The target is a LytTR family DNA-binding domain-containing protein from Prevotellaceae.

Target sequence: MKQDELLDFGEDSRQSPYVARDGFFVKTDEKWEKVRYDEILWVRAFENGSVMFLTDERSLMVNHRLWRIEEMLQEHKNFVRINRSEIVNLDAVDGFEGNCYYIGKNPLYATGDYRQRMEGVFVKAKQQ

Starting nanobody, numbered sequentially along the chain: QWQLVESGGGLVQAGGSLRLSCTASGFTFSYQIMGWYRQTAGNEREWVAFIEILGSTRYADSVKGRFTISRDNAKNTVYLQMNSLKPEDTAVYYCATSVTTPNEDIRYWGQGTPVTVSS

Predicted structure:
């Protein structure tokens, strides 16, 4: 219980934002748009922003750098930053070999210091 | 190795049109986000347009409504259709991509194609 509701004098500008349970808002060139966690397949850095690749062959170009998107996803353990340019949704990975992870036909490489984040991350069928 | 080659630049009068092409070789083009950039003498390169893997586009404010980026994955080519050209569009135009390989992230640039828009 905090002191943020003491007086109706300038206090309305200090209200805590509503936090949606199923996603968050991102800024495009035109407006703030909601993205849902279960529709995000992977995210790629681009210039001063990012491209979010979504279900149903959709994408959004958003005015947020990759580290900001990573921050918004940090409580959702299925999202992993795998290199300097990309965050993957582990639930969207269709296959992998070595450090290459596939979402559909897209090859995504875990590289550099990020590579170890993907070691042993998936349950695999036993080979015997 | 990865190579990008621009073409289609030239001299054009204000109000005219040009179509630039950028052909890629040495990588799987359909999995790359492609961009166009431009540079005037003594200035940093500025971003012009971007097309991502699924075909969504973004444009710099200075070119919105006049320029159109497109891609033909079968030809490994990205295009920039430039309409209603202005003298301030005079620059060397470059295509570019960034590629994550098994070992590193690499930025690739074409050699550039000059565009001059006369008043």
């Amino acid at each position: 219980m905090k002191q943020d509701e003491l007086l109706d004098f300038g206090e309305d500008s200090r209200q805590s934002p509503y936090v949606a349970r199923d996603g968050f808002f991102v800024k495009t060139d035109e407006k703030w748009e909601k993205v849902r966690y279960d529709e995000i397949l992977w995210v790629r850095a681009f210039e001063n922003g990012s491209v979010m690749f979504l279900t149903d062959e959709r994408s959004l170009m958003v005015n947020h750098r990759l580290w900001r998107i990573e921050e918004m996803l940090q409580e959702h353990k299925n999202f992993v930053r795998i290199n300097r340019s990309e965050i993957v949704n582990l639930d969207a990975v269709d296959g992998f070999e070595g450090n290459c992870y596939y979402i559909g036909k897209n090859p995504l490489y875990a590289t550099g210091d990020y590579r170890q984040r993907m070691e042993g991350v998936f349950v695999k069928a036993k080979q015997q | 190795q990865w190579q990008l080659v621009e073409s289609g630049g030239g001299l054009v009068q204000a109000g005219g049109s040009l179509r630039l092409s950028c052909t890629a070789s040495g990588f799987t083009f359909s999995y790359q986000i492609m961009g166009w950039y431009r540079q005037t003498a003594g200035n940093e390169r500025e971003w012009v347009a971007f097309i991502e893997i699924l075909g969504s586009t973004r444009y710099a404010d200075s070119v919105k409504g006049r320029f159109t980026i497109s891609r033909d994955n079968a030809k490994n080519t990205v295009y920039l259709q430039m309409n209603s050209l202005k003298p301030e569009d005079t620059a060397v135009y470059y295509c570019a991509t960034s590629v994550t390989t098994p070992n590193e992230d690499i930025r690739y640039w074409g050699q550039g194609t000059p565009v001059t828009v006369s008043s």

All structures and binding effects described here are computed, not measured.

## Step 1: T100W

The first substitution puts tryptophan in place of Thr100, a residue in the binder's CDR3 loop that rests against the target's Asn83. The variant scores below the starting design, which remains the parent, the design on which the next step builds. Its placement on the target is uncertain, but the large indole ring may be hard to fit where a small threonine sits.

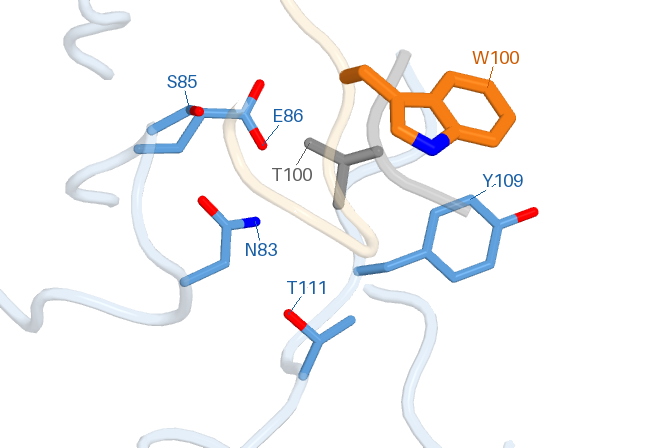
T100W laid onto the parent's pose, with the old side chain in gray, the new one in orange, and target residues including Asn83, Glu86 and Tyr109 in blue. Throughout, dashed lines are the polar contacts of just the one model drawn; the text follows the consensus of the predictions, so the two can differ.

## Step 2: I33W

Ile33, in CDR1, lies against the target's Arg44 and Phe46. With tryptophan here, the nanobody is predicted to bind far worse, and the parent stays. No reliable model of the complex emerges, so crowding of a closely fitted spot is only a plausible explanation.

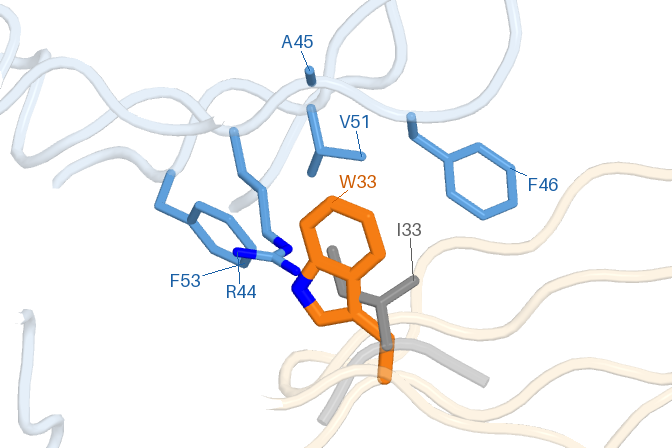
I33W beside the target's Arg44, Phe46, Val51 and Phe53.

## Step 3: Y31E

Tyr31 of CDR1 leans on the target's Lys105 and Pro107 and hydrogen-bonds to the lysine's backbone. Glutamate comes out behind in the prediction and is dropped. Its contacts are unresolved, but a negative charge near lysine apparently cannot replace the broad surface of an aromatic ring.

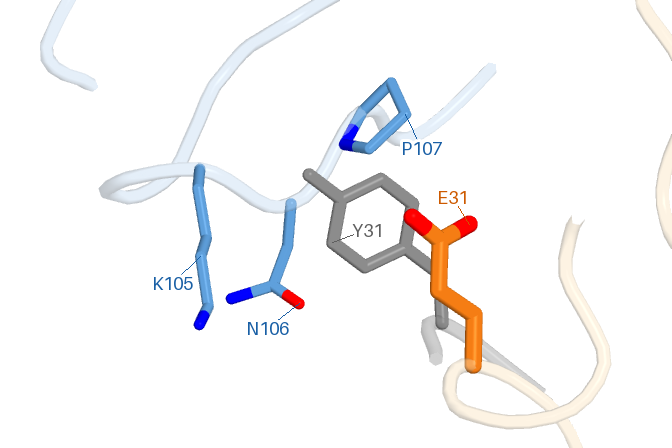
Y31E with the target's Lys105, Asn106 and Pro107.

## Step 4: L54F+D105E

Leu54 in CDR2 touches the target's Phe53, Glu57 and Arg58, while Asp105 in CDR3 hydrogen-bonds to the target's Ser85. The double substitution scores above the parent and takes its place.

Phe54 meets the same neighbors with a larger surface. Glu105 keeps the hydrogen bond and, being one carbon longer, also reaches the target's Arg44 to form a salt bridge. The binder's Thr100 loses contact with the target's Asn83. Either substitution, or both, could account for the gain.

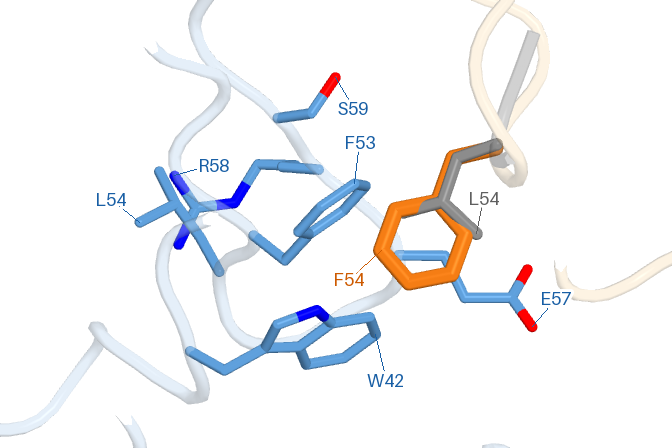
L54F among the target's Trp42, Phe53, Glu57 and Arg58.

## Step 5: S56I

Ser56 in CDR2 forms a hydrogen bond with the target's Ser59. Isoleucine is predicted to be harmful, so serine stays. The variant cannot be placed with confidence, though trading a small hydroxyl-bearing side chain for a branched hydrocarbon probably suits this polar contact poorly.

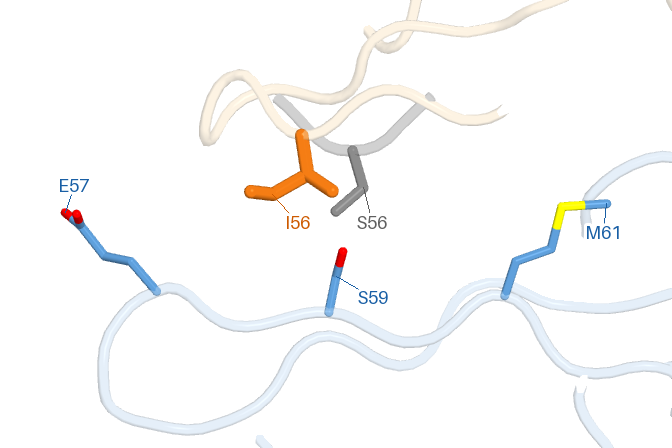
S56I near the target's Glu57, Ser59 and Met61.

## Step 6: R58P

The binder's Arg58, in CDR2, engages the target through a salt bridge to Asp29, a hydrogen bond to Asn63 and packing against Met61. The proline variant scores far below the parent and is discarded. There is no dependable pose to inspect, but proline restricts the backbone and lacks an amide hydrogen, so it may distort this stretch of CDR2.

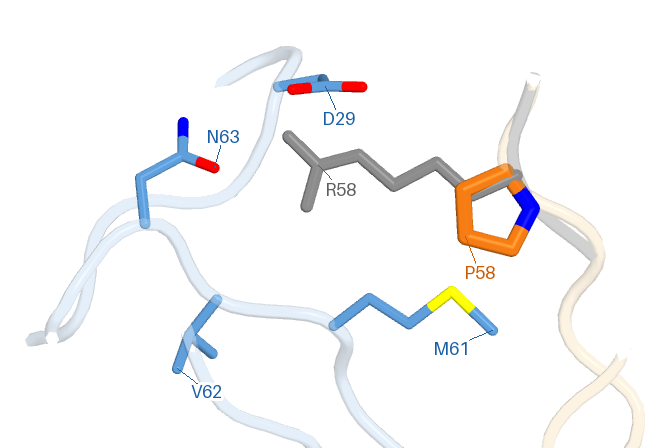
R58P laid onto the parent's pose, with the target's Asp29, Met61 and Asn63.

## Step 7: I53D

Ile53 of CDR2 nestles against the target's Trp42 and Phe53. Aspartate comes out far behind in the prediction, leaving the parent unchanged. How the variant would sit is unclear. A likely problem is that a carboxylate pressed against aromatic rings gives up water without gaining a good partner.

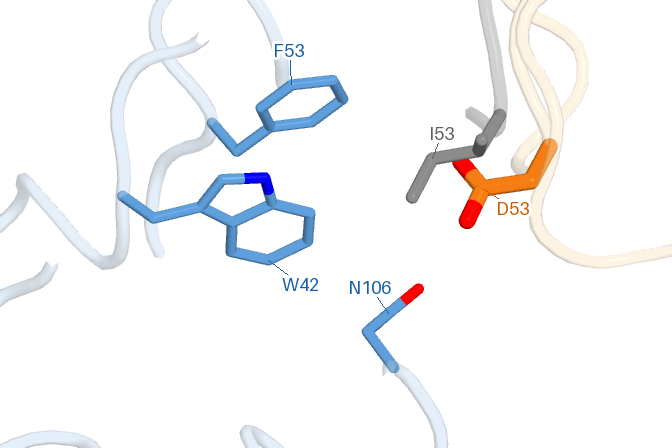
I53D next to the target's Trp42, Phe53 and Asn106.

## Step 8: R58W

Tryptophan now replaces the binder's Arg58, which contacts the target's Asp29, Met61 and Asn63. This variant is predicted to bind better and becomes the parent.

Trp58 gives up the salt bridge and hydrogen bond but still lies against Met61. Elsewhere, the binder's Ile33 gains contact with the target's Phe53, and its Glu52 loses contact with Met61. A broad ring on methionine seems to be worth more here than arginine's polar bonds, which also suggests that losing those bonds is not proline's main problem.

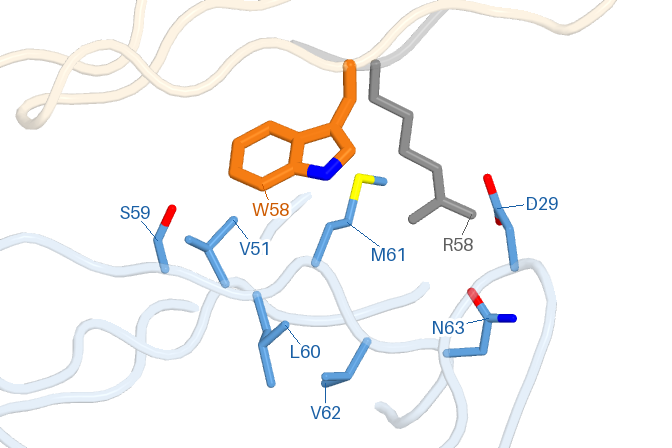
R58W with target residues including Asp29, Leu60, Met61 and Asn63.

## Step 9: E104Q+E105T

In CDR3, Glu104 only grazes the target's Thr111, and Glu105 hydrogen-bonds to the target's Ser85. Changing them to glutamine and threonine is predicted to be harmful, and neither is kept. Gln104 remains peripheral, while Thr105 hardly reaches Ser85. The missing hydrogen bond is a reasonable suspect, but the pair also removes two negative charges, and the effects cannot be separated.

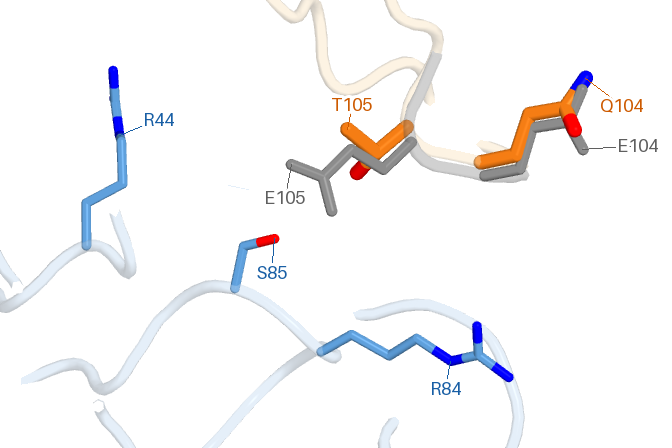
The E104Q+E105T variant near the target's Arg44, Arg84 and Ser85.

## Step 10: E52D

Glu52 in CDR2 touches the target's Phe53 and Ser59, hydrogen-bonding to the serine. Shortened to aspartate, it gives a design that comes out ahead in the prediction and is carried forward. Asp52 retains both the hydrogen bond and the Phe53 contact, and the binder's neighboring Ile53 regains contact with the target's Trp42. The shorter acid may do the same job while letting the loop settle more closely.

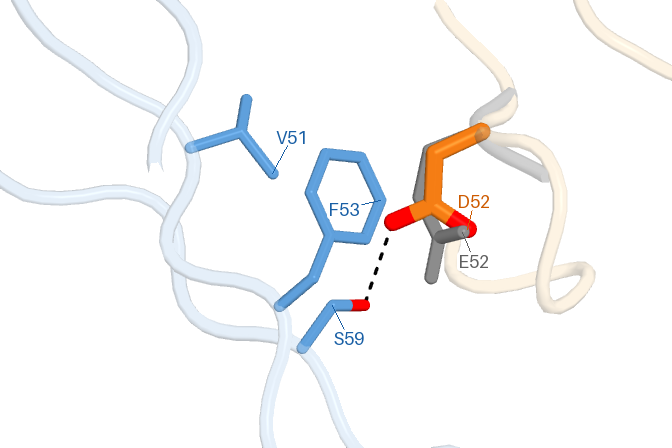
E52D beside the target's Val51, Phe53 and Ser59.

## Step 11: I53F

The binder's Ile53, seated against the target's Trp42 and Phe53, becomes phenylalanine. The result scores far below the parent, so isoleucine stays. Yet the ring keeps both partners and adds the target's Asn106, and the binder's Trp58 picks up the target's Ser59. These contacts do not explain the loss. Taken with I53D, it suggests that isoleucine's shape matters as well as its hydrophobicity.

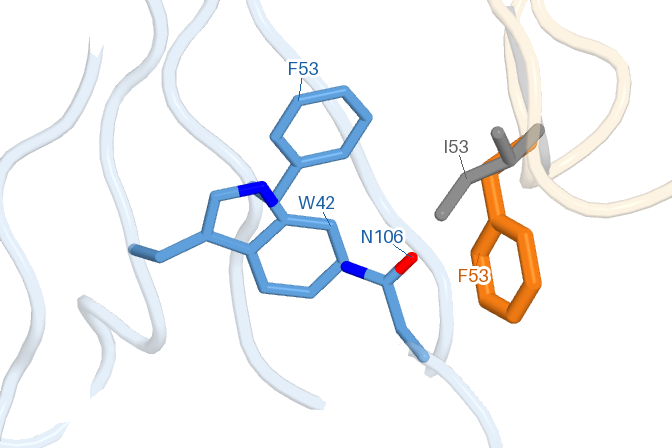
I53F with the target's Trp42, Phe53 and Asn106.

## Step 12: T100Y

In the current parent, Thr100 rests on the target's Tyr109. With tyrosine in its place, the nanobody is predicted to bind worse, and the substitution is set aside. Tyr100 leaves that partner to lie against the target's Arg44 and Ser85, hydrogen-bonding to the arginine. As with tryptophan, a large aromatic side chain may fit this site awkwardly despite the new contacts.

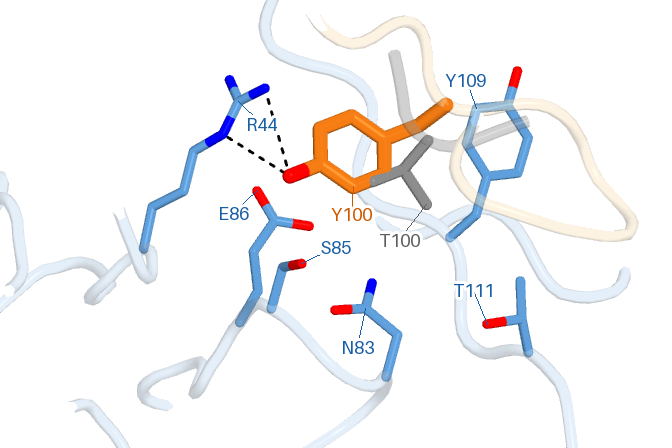
T100Y among the target's Arg44, Asn83, Ser85 and Tyr109.

## Step 13: S98D+N103F

Both substitutions fall in CDR3, where Ser98 hydrogen-bonds through its backbone to the target's Arg44 and Asn103 just brushes the target's Thr111. The pair is predicted to be harmless but scores about level with the parent, which is retained.

Asp98 keeps the backbone bond, Phe103 remains marginal, and the binder's Glu105 adds contacts with the target's Asn83 and the backbone of Arg84. Perhaps neither replaced side chain contributes much, although opposing effects could also cancel.

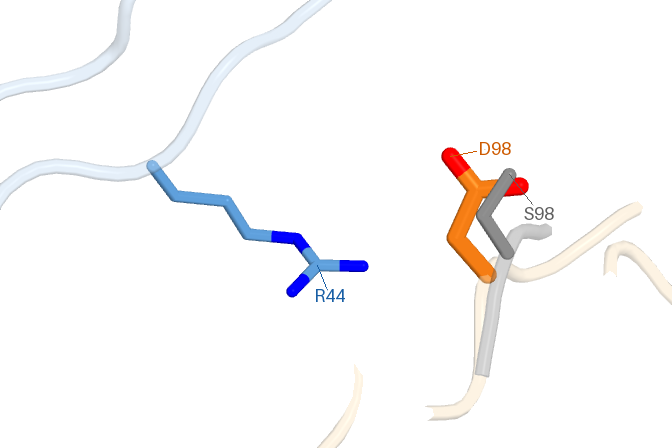
S98D next to the target's Arg44.

## Step 14: I33V

The binder's Ile33 now sits against the target's Phe46 and Phe53. Valine is just one carbon smaller, and the variant comes out far behind in the prediction. It is not kept.

Val33 loses that packing and only skims the target's Arg44 and Phe53. New contacts from the binder's Phe50 and Trp58, to the target's Val51 and Ser59 respectively, do not compensate. Since tryptophan also fares badly, this position appears to demand a close match in size.

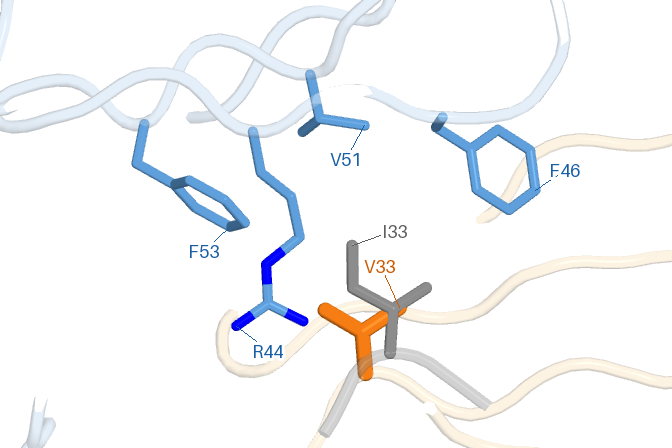
I33V with the target's Arg44, Phe46, Val51 and Phe53.

## Step 15: F54M

Phe54 of the binder spans the target's Trp42, Phe53, Glu57 and Arg58. The methionine variant scores below the parent, so the ring stays. Met54 holds on to the other partners but misses Trp42, suggesting that a flat, rigid ring covers this patch better than a flexible chain.

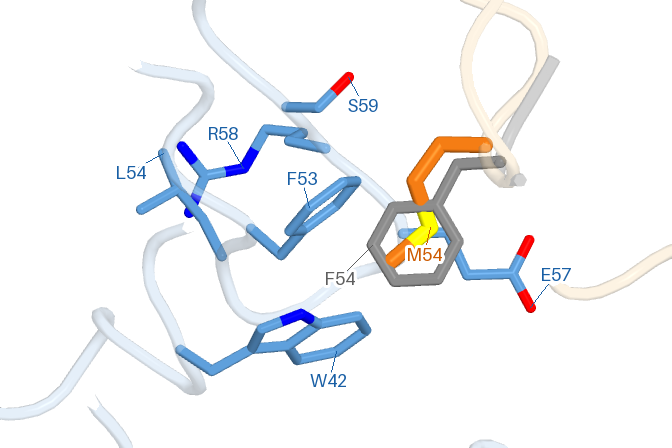
F54M among the target's Trp42, Phe53, Glu57 and Arg58.

## Step 16: T100I

Isoleucine replaces the binder's Thr100, which touches the target's Tyr109. The substitution is predicted to be helpful and is adopted. Ile100 sits instead against the target's Arg44, Asn83 and Glu86, and the binder's Phe50 gains contact with the target's Val51. Isoleucine keeps threonine's branched shape while adding nonpolar surface, which probably lets it nestle against the carbon portions of these polar residues without the bulk of a ring.

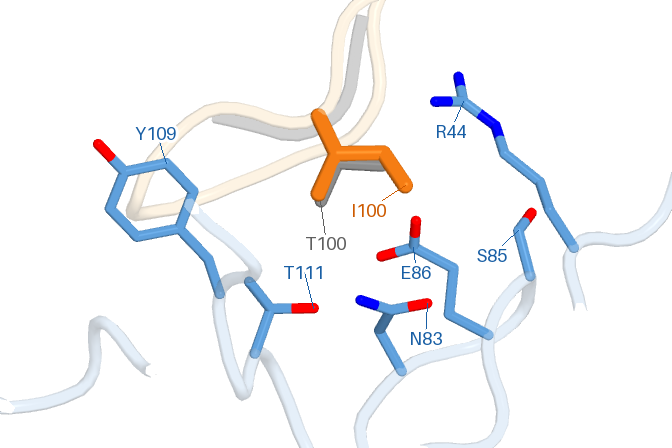
T100I with the target's Arg44, Asn83, Glu86 and Tyr109.

## The resulting design

The best design overall carries E52D+L54F+R58W+T100I+D105E. It is predicted to bind far better than the starting nanobody, and its interface is modelled with confidence.

Final sequence: QWQLVESGGGLVQAGGSLRLSCTASGFTFSYQIMGWYRQTAGNEREWVAFIDIFGSTWYADSVKGRFTISRDNAKNTVYLQMNSLKPEDTAVYYCATSVITPNEEIRYWGQGTPVTVSS

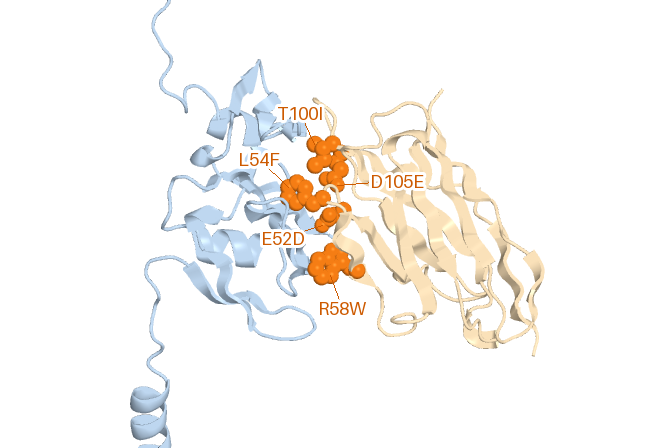
The final complex, with the target in pale blue, the binder in pale orange and the side chains that differ from the start as orange spheres.

## What this target wants

The predictions favor closely fitted hydrophobic side chains over the target's Trp42, Phe46 and Phe53. On the binder, that means isoleucine at positions 33 and 53, where every replacement tried scores far lower, and phenylalanine at 54. They also favor tryptophan at binder position 58, against the target's Met61, and a medium-sized, branched, nonpolar residue at 100.

Around these contacts, the favored binder has short polar residues, Asp52 and Ser56, bonding to the target's Ser59. Its Glu105 reaches the target's Ser85, and its Tyr31 covers the target's Lys105 and Pro107. The binder's Tyr37, Phe50, Lys64 and Pro102 also make modelled contacts, but no step tests them.

The predictions argue against acids at binder positions 31 and 53, aromatic rings at 33, 53 and 100, a smaller residue at 33, a branched hydrocarbon at 56 and proline at 58. On this surface, a side chain's fit appears to matter more than how many neighbors it touches.